# Mutations in a minibinder against a Legionella oakridgensis cell division protein

The target was a protein involved in cell division from Legionella oakridgensis, or possibly one domain of it.

Target sequence: MSKGDFQFAASFLIDKLMRELETKFLNQYTPCKFSGDELTYALGIVHVELIIIHPFREGNGRVSRLLANLMAMQAGFPQLNFEPIDKTENTDGFNQYIEAIHAGFDGHYQPIKQIFAKILNAS

Starting binder sequence: ELYFRARARPNDLDVLRPILRRLLSGSSGPTFVVELRDRSSGTPYRVDFAFTDDGASIRVSATSDSPDAVELFDLLRRFFEELSDDD

Co-folded model of the target and the binder:
């Protein structure tokens, strides 16, 4: 099996998944005008779904965090403080974040919503 | 007015473009705009994203120079600089 054949199939799948993200989630949650629980839900879902797709070679976490920052600021909130999930500053918080991402893989968004509640509270 | 210009790999810009388009209120033109609110004043301000004709770089500008806007602008500048390949 050649590397080129595998890479082509992955690229096609990513394009499809990005279009689905747009129609299923970005259309619903952007422009971001939410507050309270609705805001944490919007931030969490978009964040985890983009990470699941993994559309970049590298930098997927940074893009996902930038998107979350822009959405929060659209909603009238300050720039997000991600220290609650920084592995160096908060190992327990980072582990909870990783578990929340895994739950999102199964469509369970309550954990990532709670992560973003902590992030918003810290901001 | 704050502004910078950054290069990024074309494939990264292709992935970013639809995301930025959905965040903006407009659906056409080369400029994508995000309206934000200054925390200190409550005054809205804009951050404009404009892709160059060759699609290989992006110009970012903001209509505010408040401390909040400066901090965001530094975040954006670092983000786009990290997307550009070091080599």
């Amino acid at each position: 099996m050649s590397k080129g054949d595998f890479q082509f199939a992955a690229s096609f799948l990513i394009d499809k998944l990005m279009r689905e993200l747009e129609t299923k989630f970005l259309n619903q949650y952007t422009p971001c005008k939410f507050s309270g629980d609705e805001l944490t839900y919007a931030l969490g879902i978009v964040h985890v779904e983009l990470i699941i797709i993994h559309p970049f070679r590298e930098g997927n976490g940074r893009v996902s965090r930038l998107l979350a920052n822009l959405m929060a600021m659209q909603a009238g909130f300050p720039q997000l403080n991600f220290e609650p999930i920084d592995k160096t500053e908060n190992t327990d918080g980072f582990n909870q974040y990783i578990e929340a991402i895994h739950a999102g893989f199964d469509g369970h968004y309550q954990p990532i919503k709670q992560i973003f509640a902590k992030i918003l509270n810290a901001s | 007015e704050l502004y910078f210009r950054a290069r990024a790999r074309p494939n990264d810009l292709d992935v970013l473009r639809p995301i930025l388009r959905r965040l903006l209120s407009g659906s056409s033109g080369p400029t994508f705009v995000v309206e934000l609110r200054d925390r200190s004043s409550g005054t809205p301000y804009r951050v404009d994203f404009a892709f160059t004709d060759d699609g290989a770089s992006i110009r970012v500008s903001a209509t505010s120079d408040s401390p909040d806007a400066v901090e965001l602008f530094d975040l954006l500048r670092r983000f786009f600089e990290e997307l550009s390949d070091d080599d």

All structures and effects described here were predicted by computation and assessed at the binding interface, not measured.

1. The first mutant combined p.Arg37Phe and p.Glu71Tyr and was predicted to bind worse than the starting binder, which remained the template (the best design so far). Binder Arg37, on the third strand, had only grazed target Met73 and Gly76, and binder Glu71, on the second helix, had skimmed target Gln79. The mutant could not be placed reliably, so its contacts offered no explanation.

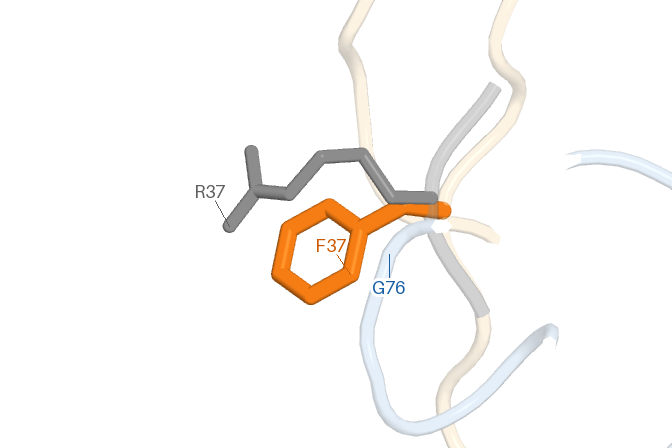
Binder p.Arg37Phe near target Gly76, with the old side chain gray, the new one orange and the target blue. Dashes in these pictures mark polar contacts in a single prediction; a bond that most other predictions lack is treated as absent in the text.

2. With p.Glu71Asn and p.Phe79Glu, computed binding stayed about level, and the template was kept. Binder Phe79, on the second helix, had rested against target Arg62, Val63 and Leu66. The mutant's pose was uncertain, so the result was weak evidence that glutamate could take over this partly hydrophobic site.

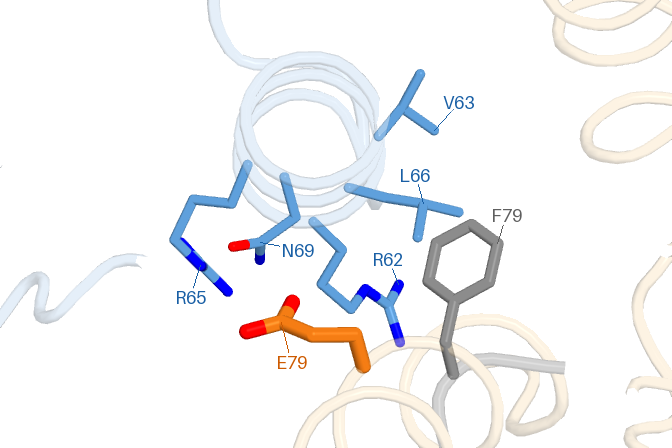
Binder p.Phe79Glu with target Arg62, Val63, Arg65, Leu66 and Asn69.

3. The mutation p.Pro18Arg gave a predicted gain and was carried into the template. Binder Pro18, in the first helix, had hardly reached target Glu22, whereas arginine formed a salt bridge with target Asp15. This charge pairing, perhaps helped by removing a proline from a helix, apparently outweighed the lost contact between binder Leu16 and target Phe56.

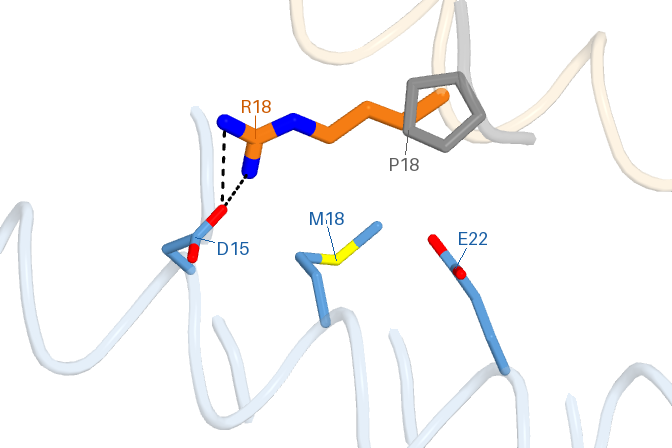
Binder p.Pro18Arg with target Asp15, Met18 and Glu22.

4. The mutant p.Arg22Gln came out roughly even in the prediction and was not adopted. In the binder's first helix, glutamine gave up arginine's salt bridge to target Glu22 but still lay against Glu22 and Leu26 and kept a backbone hydrogen bond with target Thr30. Packing therefore seemed to matter more here than charge.

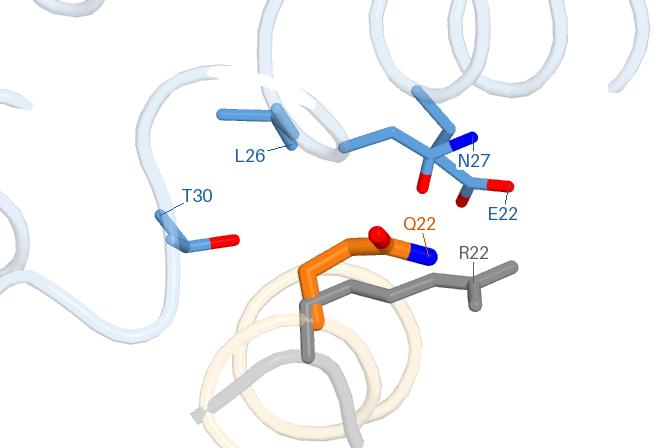
Binder p.Arg22Gln with target Glu22, Leu26, Asn27 and Thr30.

5. Together, p.Arg37Ile and p.Phe79Thr made the modelled interaction much stronger, and both entered the template. Where binder Arg37 had merely brushed target Met73, isoleucine made a main-chain hydrogen bond with it and packed against target Gly76. Its β-branched side chain suits a strand and may have steadied that backbone. Binder Thr79 retained the larger phenylalanine's contacts with target Arg62, Val63 and Leu66. Binder Arg9, Asp68 and Leu72 also gained contacts with target Arg57, Gln79 and Leu70, respectively. Neither mutation could be credited alone.

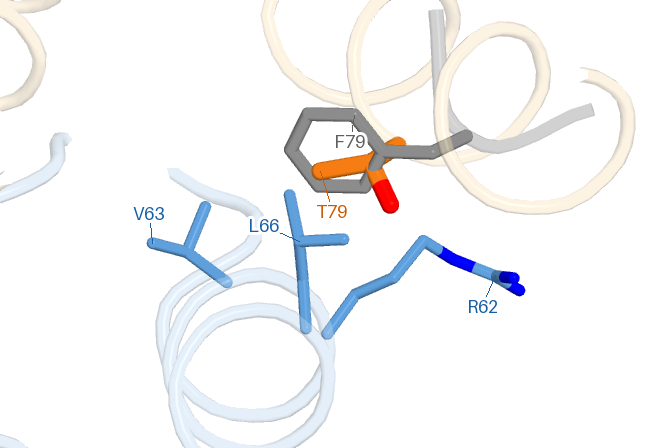
Binder p.Phe79Thr with target Arg62, Val63 and Leu66.

6. Computed binding was essentially unchanged by p.Arg39Ser, and the template stood. Serine in this binder loop touched target Pro78 just as arginine had, suggesting that a long, charged side chain was dispensable. A hydrogen bond from binder Asp68 to target Gln79 disappeared without evident cost.

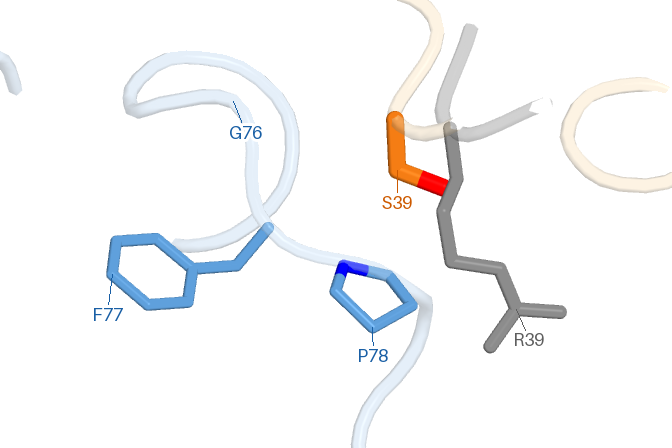
Binder p.Arg39Ser with target Gly76, Phe77 and Pro78.

7. The mutant p.Leu23Gln was predicted to bind worse and was set aside. Binder Leu23, in the first helix, had nestled against target Thr30, Leu67 and Leu70. Glutamine still touched Thr30 and hydrogen-bonded to target Gln74, but left both leucines. Binder Leu36 also lost target Leu70, and binder Ile37 its main-chain bond to target Met73. A polar amide was probably a poor match for this hydrophobic patch.

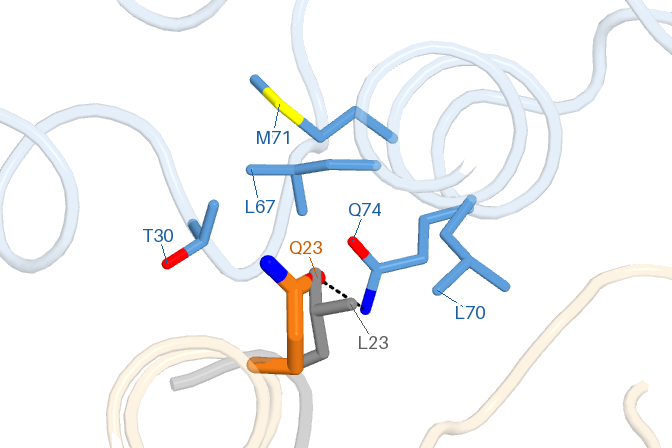
Binder p.Leu23Gln with target Thr30, Leu67, Leu70, Met71 and Gln74.

8. A predicted loss followed p.Asp12Asn, leaving the template as it was. Both side chains, in the binder's first helix, lay against target Phe56, so the contacts did not explain the difference. The negative charge may have been useful near target Arg57, although no salt bridge was seen.

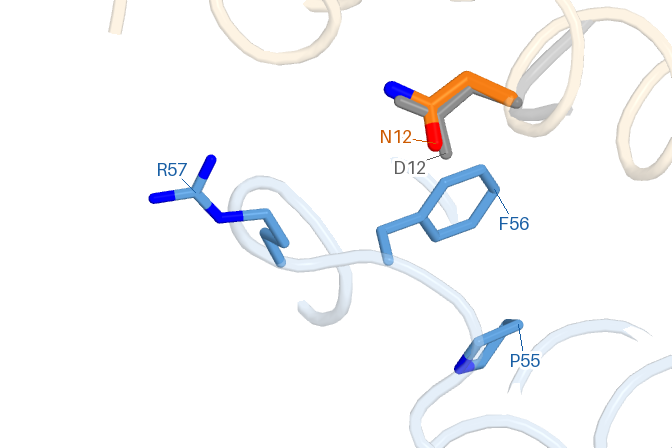
Binder p.Asp12Asn with target Pro55, Phe56 and Arg57.

9. Computed binding went down sharply with p.Arg78Asp and p.Thr79Gln, and the pair was discarded. On the binder's second helix, Arg78 had been at the fringe of target Arg62, while Thr79 had fitted against target Arg62, Val63 and Leu66. No dependable pose emerged, and the loss could not be traced to either change.

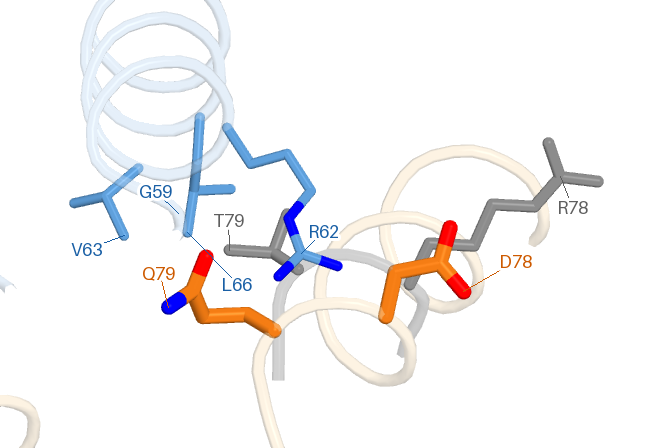
Binder p.Arg78Asp and p.Thr79Gln with target Gly59, Arg62, Val63 and Leu66.

10. The mutant carrying p.Val15Trp and p.Asp68Leu came out far behind in the prediction and was dropped. In the binder's first helix, tryptophan kept valine's contacts with target Met18 and Phe56 but exchanged target Pro55 for Asp15. In the second, leucine lost both of aspartate's hydrogen bonds with target Gln79 and scarcely reached target Met73. Binder Leu36, Ile37 and Thr79 each lost a contact too. Added bulk, lost polar bonds or both may have unsettled the fit.

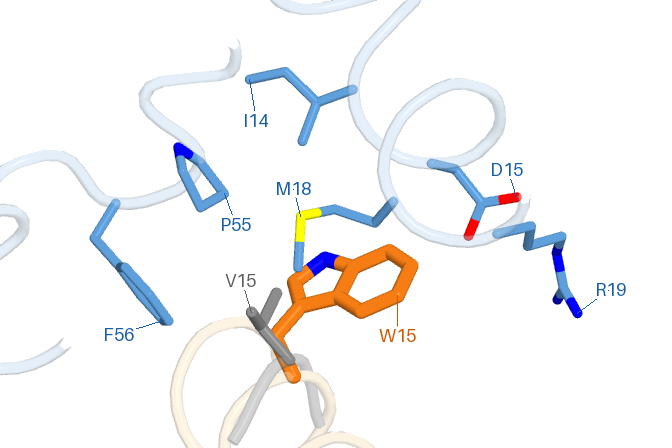
Binder p.Val15Trp with target Ile14, Asp15, Met18, Arg19, Pro55 and Phe56.

11. Combining p.Arg21Phe with p.Leu36Ala produced a large predicted loss, and neither was retained. Binder Arg21, in the first helix, had formed a salt bridge with target Glu22, whereas phenylalanine found no stable partner. Binder Leu36, on the third strand, had covered target Leu70, Met73 and Gln74, but alanine only grazed Met73, and neighbouring binder Ile37 lost its hold on target Met73 and Gly76. Both the missing charge pair and the reduced hydrophobic cover were plausible causes.

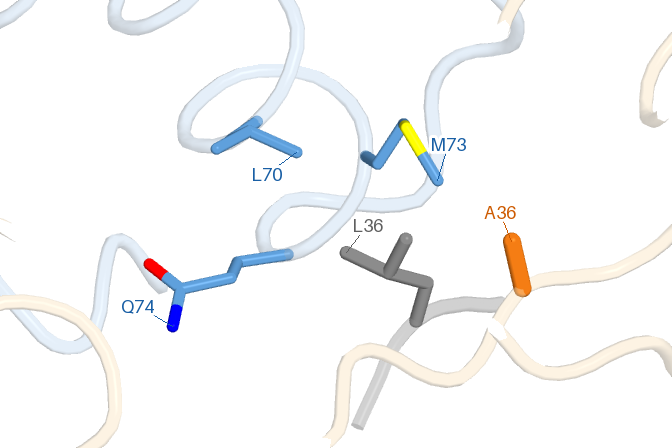
Binder p.Leu36Ala with target Leu70, Met73 and Gln74.

12. The modelled interaction became much weaker with p.Glu82Arg and p.Leu83Pro, so the template was kept. Binder Glu82, in the second helix, had touched target Gly59 and formed a salt bridge with target Arg62. Arginine brought a like charge to that site and made only a backbone hydrogen bond with Arg62. Binder Leu83 had packed against target Phe56 and Val63, while proline, which tends to disrupt helices, made no lasting contact. Either change could have been costly.

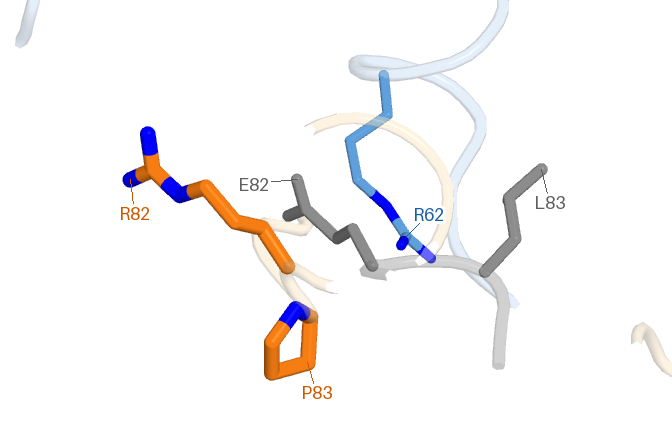
Binder p.Glu82Arg and p.Leu83Pro with target Arg62, with the old binder superimposed on the new pose.

13. The double mutant p.Arg18Glu and p.Leu23Phe was predicted to bind far worse and was not pursued. Binder Arg18 had paired with target Asp15 and Glu22, whereas glutamate set a negative charge beside Asp15. Binder Phe23 kept target Leu67 but lost Leu70 and reached target Met18, Leu21, Leu26, Val46 and Leu50, while binder Val15 and Ile19 lost Met18. The first helix had apparently shifted, through repulsion, the bulkier ring or both, and the new hydrophobic contacts did not compensate.

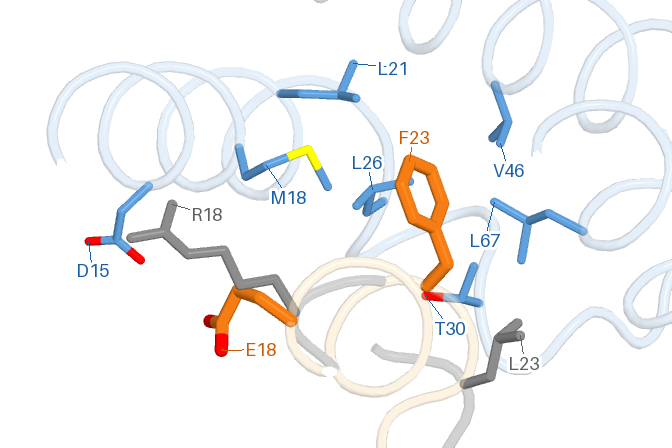
Binder p.Arg18Glu and p.Leu23Phe with target Asp15, Met18, Leu21, Leu26, Thr30, Val46 and Leu67, with the old binder superimposed on the new pose.

14. With p.Leu16Tyr and p.Glu82Lys, computed binding fell steeply, and the template again stood. Binder Leu16, in the first helix, had made little contact with target Phe56, while tyrosine reached target Val63 and Leu66. Binder Lys82 still touched target Arg62 but could not form the salt bridge. This second charge reversal pointed to a preference for an acid at position 82, although neither reversal was tested alone.

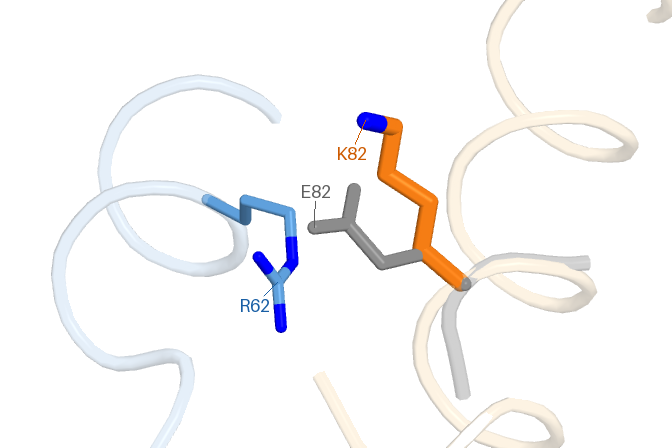
Binder p.Glu82Lys with target Arg62, with the old binder superimposed on the new pose.

15. The pair p.Ile19Lys and p.Asp86Asn fell far behind in the prediction and was rejected. Binder Ile19, in the first helix, had sat among target Met18, Leu50 and Leu67, and binder Asp86, in the terminal loop, had formed a salt bridge with target Arg57. The mutant's placement was unreliable, but putting a charge in a hydrophobic pocket and neutralizing a salt-bridge partner would both be expected to weaken binding.

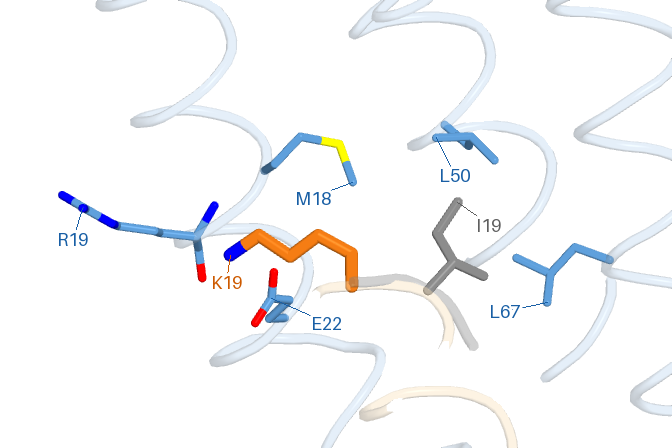
Binder p.Ile19Lys with target Met18, Arg19, Glu22, Leu50 and Leu67, with the mutant superimposed on the earlier design's pose.

16. On its own, p.Ile19Val caused a large predicted loss and was not kept. Shorter by one carbon, binder Val19 retained target Leu67 but no longer reached Met18 or Leu50. Binder Arg9 also lost its packing against target Arg57. The pocket appeared to need a side chain that was long enough as well as hydrophobic.

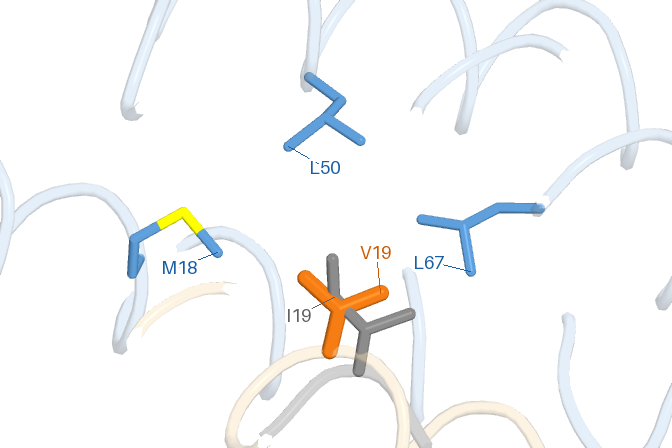
Binder p.Ile19Val with target Met18, Leu50 and Leu67.

17. The mutant with p.Ile19Leu and p.Arg22His was predicted to bind far better and became the template. Binder Leu19 kept isoleucine's contacts with target Met18, Leu50 and Leu67 and added Phe56, perhaps because leucine branches farther from the backbone. Binder His22 lost the salt bridge to target Glu22 and a hydrogen bond to Asn27, but preserved the packing on Glu22 and Leu26 and the backbone bond with Thr30. Binder Asp12 and Arg39 gained hydrogen bonds to the backbones of target Arg57 and Gly76, respectively. Better filling of the pocket was a plausible explanation, though the two mutations were not separated.

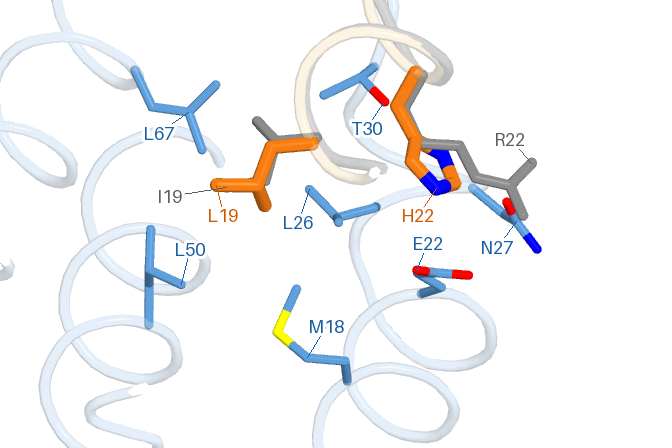
Binder p.Ile19Leu and p.Arg22His with target Met18, Glu22, Leu26, Asn27, Thr30, Leu50 and Leu67.

18. Introducing p.Leu24Ala and p.Leu75Tyr left the modelled interaction about as strong as before, and neither was adopted. Binder loop residue 24 only skimmed target Pro31 in either form. On the second helix, binder Tyr75 kept leucine's contact with target Leu66 but traded Asn69 for packing against Arg62 and a hydrogen bond to its backbone. Elsewhere, binder His22 gained a hydrogen bond and binder Arg39 lost one, so the changes may have balanced out.

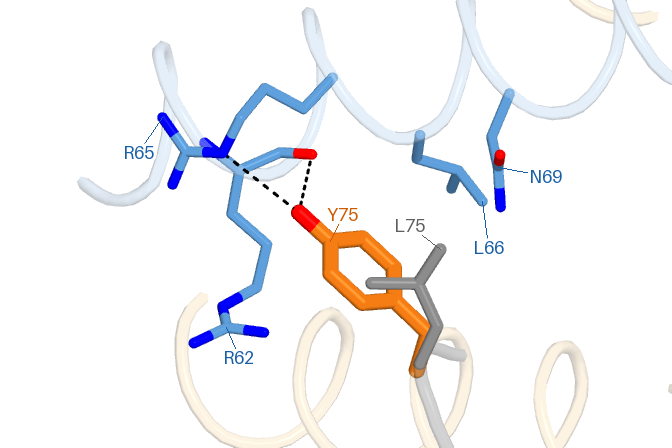
Binder p.Leu75Tyr with target Arg62, Arg65, Leu66 and Asn69.

The best design overall was mutant 17, which carried p.Pro18Arg, p.Ile19Leu, p.Arg22His, p.Arg37Ile and p.Phe79Thr. It had a confidently modelled interface and was predicted to bind far better than the starting binder.

Final binder sequence: ELYFRARARPNDLDVLRRLLRHLLSGSSGPTFVVELIDRSSGTPYRVDFAFTDDGASIRVSATSDSPDAVELFDLLRRTFEELSDDD

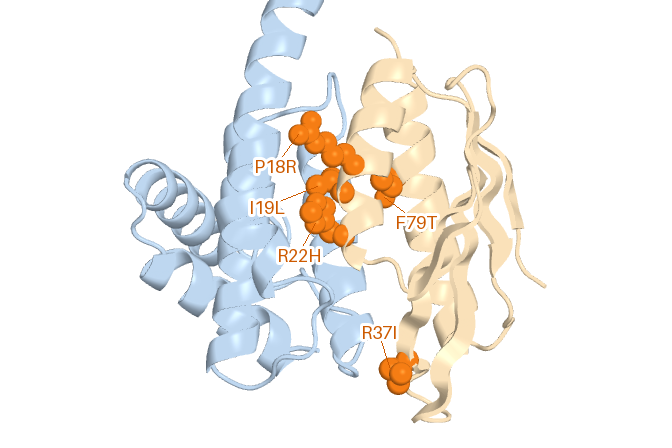
The whole final complex, with the target pale blue, the binder pale orange and side chains that differ from the start as orange spheres.

The predictions favored a closely fitted hydrophobic centre: leucine at binder position 19 against target Met18, Leu50, Phe56 and Leu67, and leucine at 23 against target Leu67 and Leu70. Binder Val15, Leu36 and Leu83 extended this surface, while Ile37 bonded to the main chain of target Met73 and the compact Thr79 sufficed beside target Val63 and Leu66. Around that centre, they favored binder Arg18 facing target Asp15 and Glu22, binder Asp12 near target Phe56 and Arg57, binder Glu82 facing target Arg62, and binder Asp68 bonding to target Gln79. Binder positions 22 and 39 did not appear to need a positive charge, and 24 and 75 tolerated a joint change. Single mutations argued against shortening residue 19, making 23 polar or neutralizing 12. With less certainty, paired mutations argued against charge reversal at 18 or 82, lysine at 19, bulky rings at 15 or 23, alanine at 36 and proline at 83.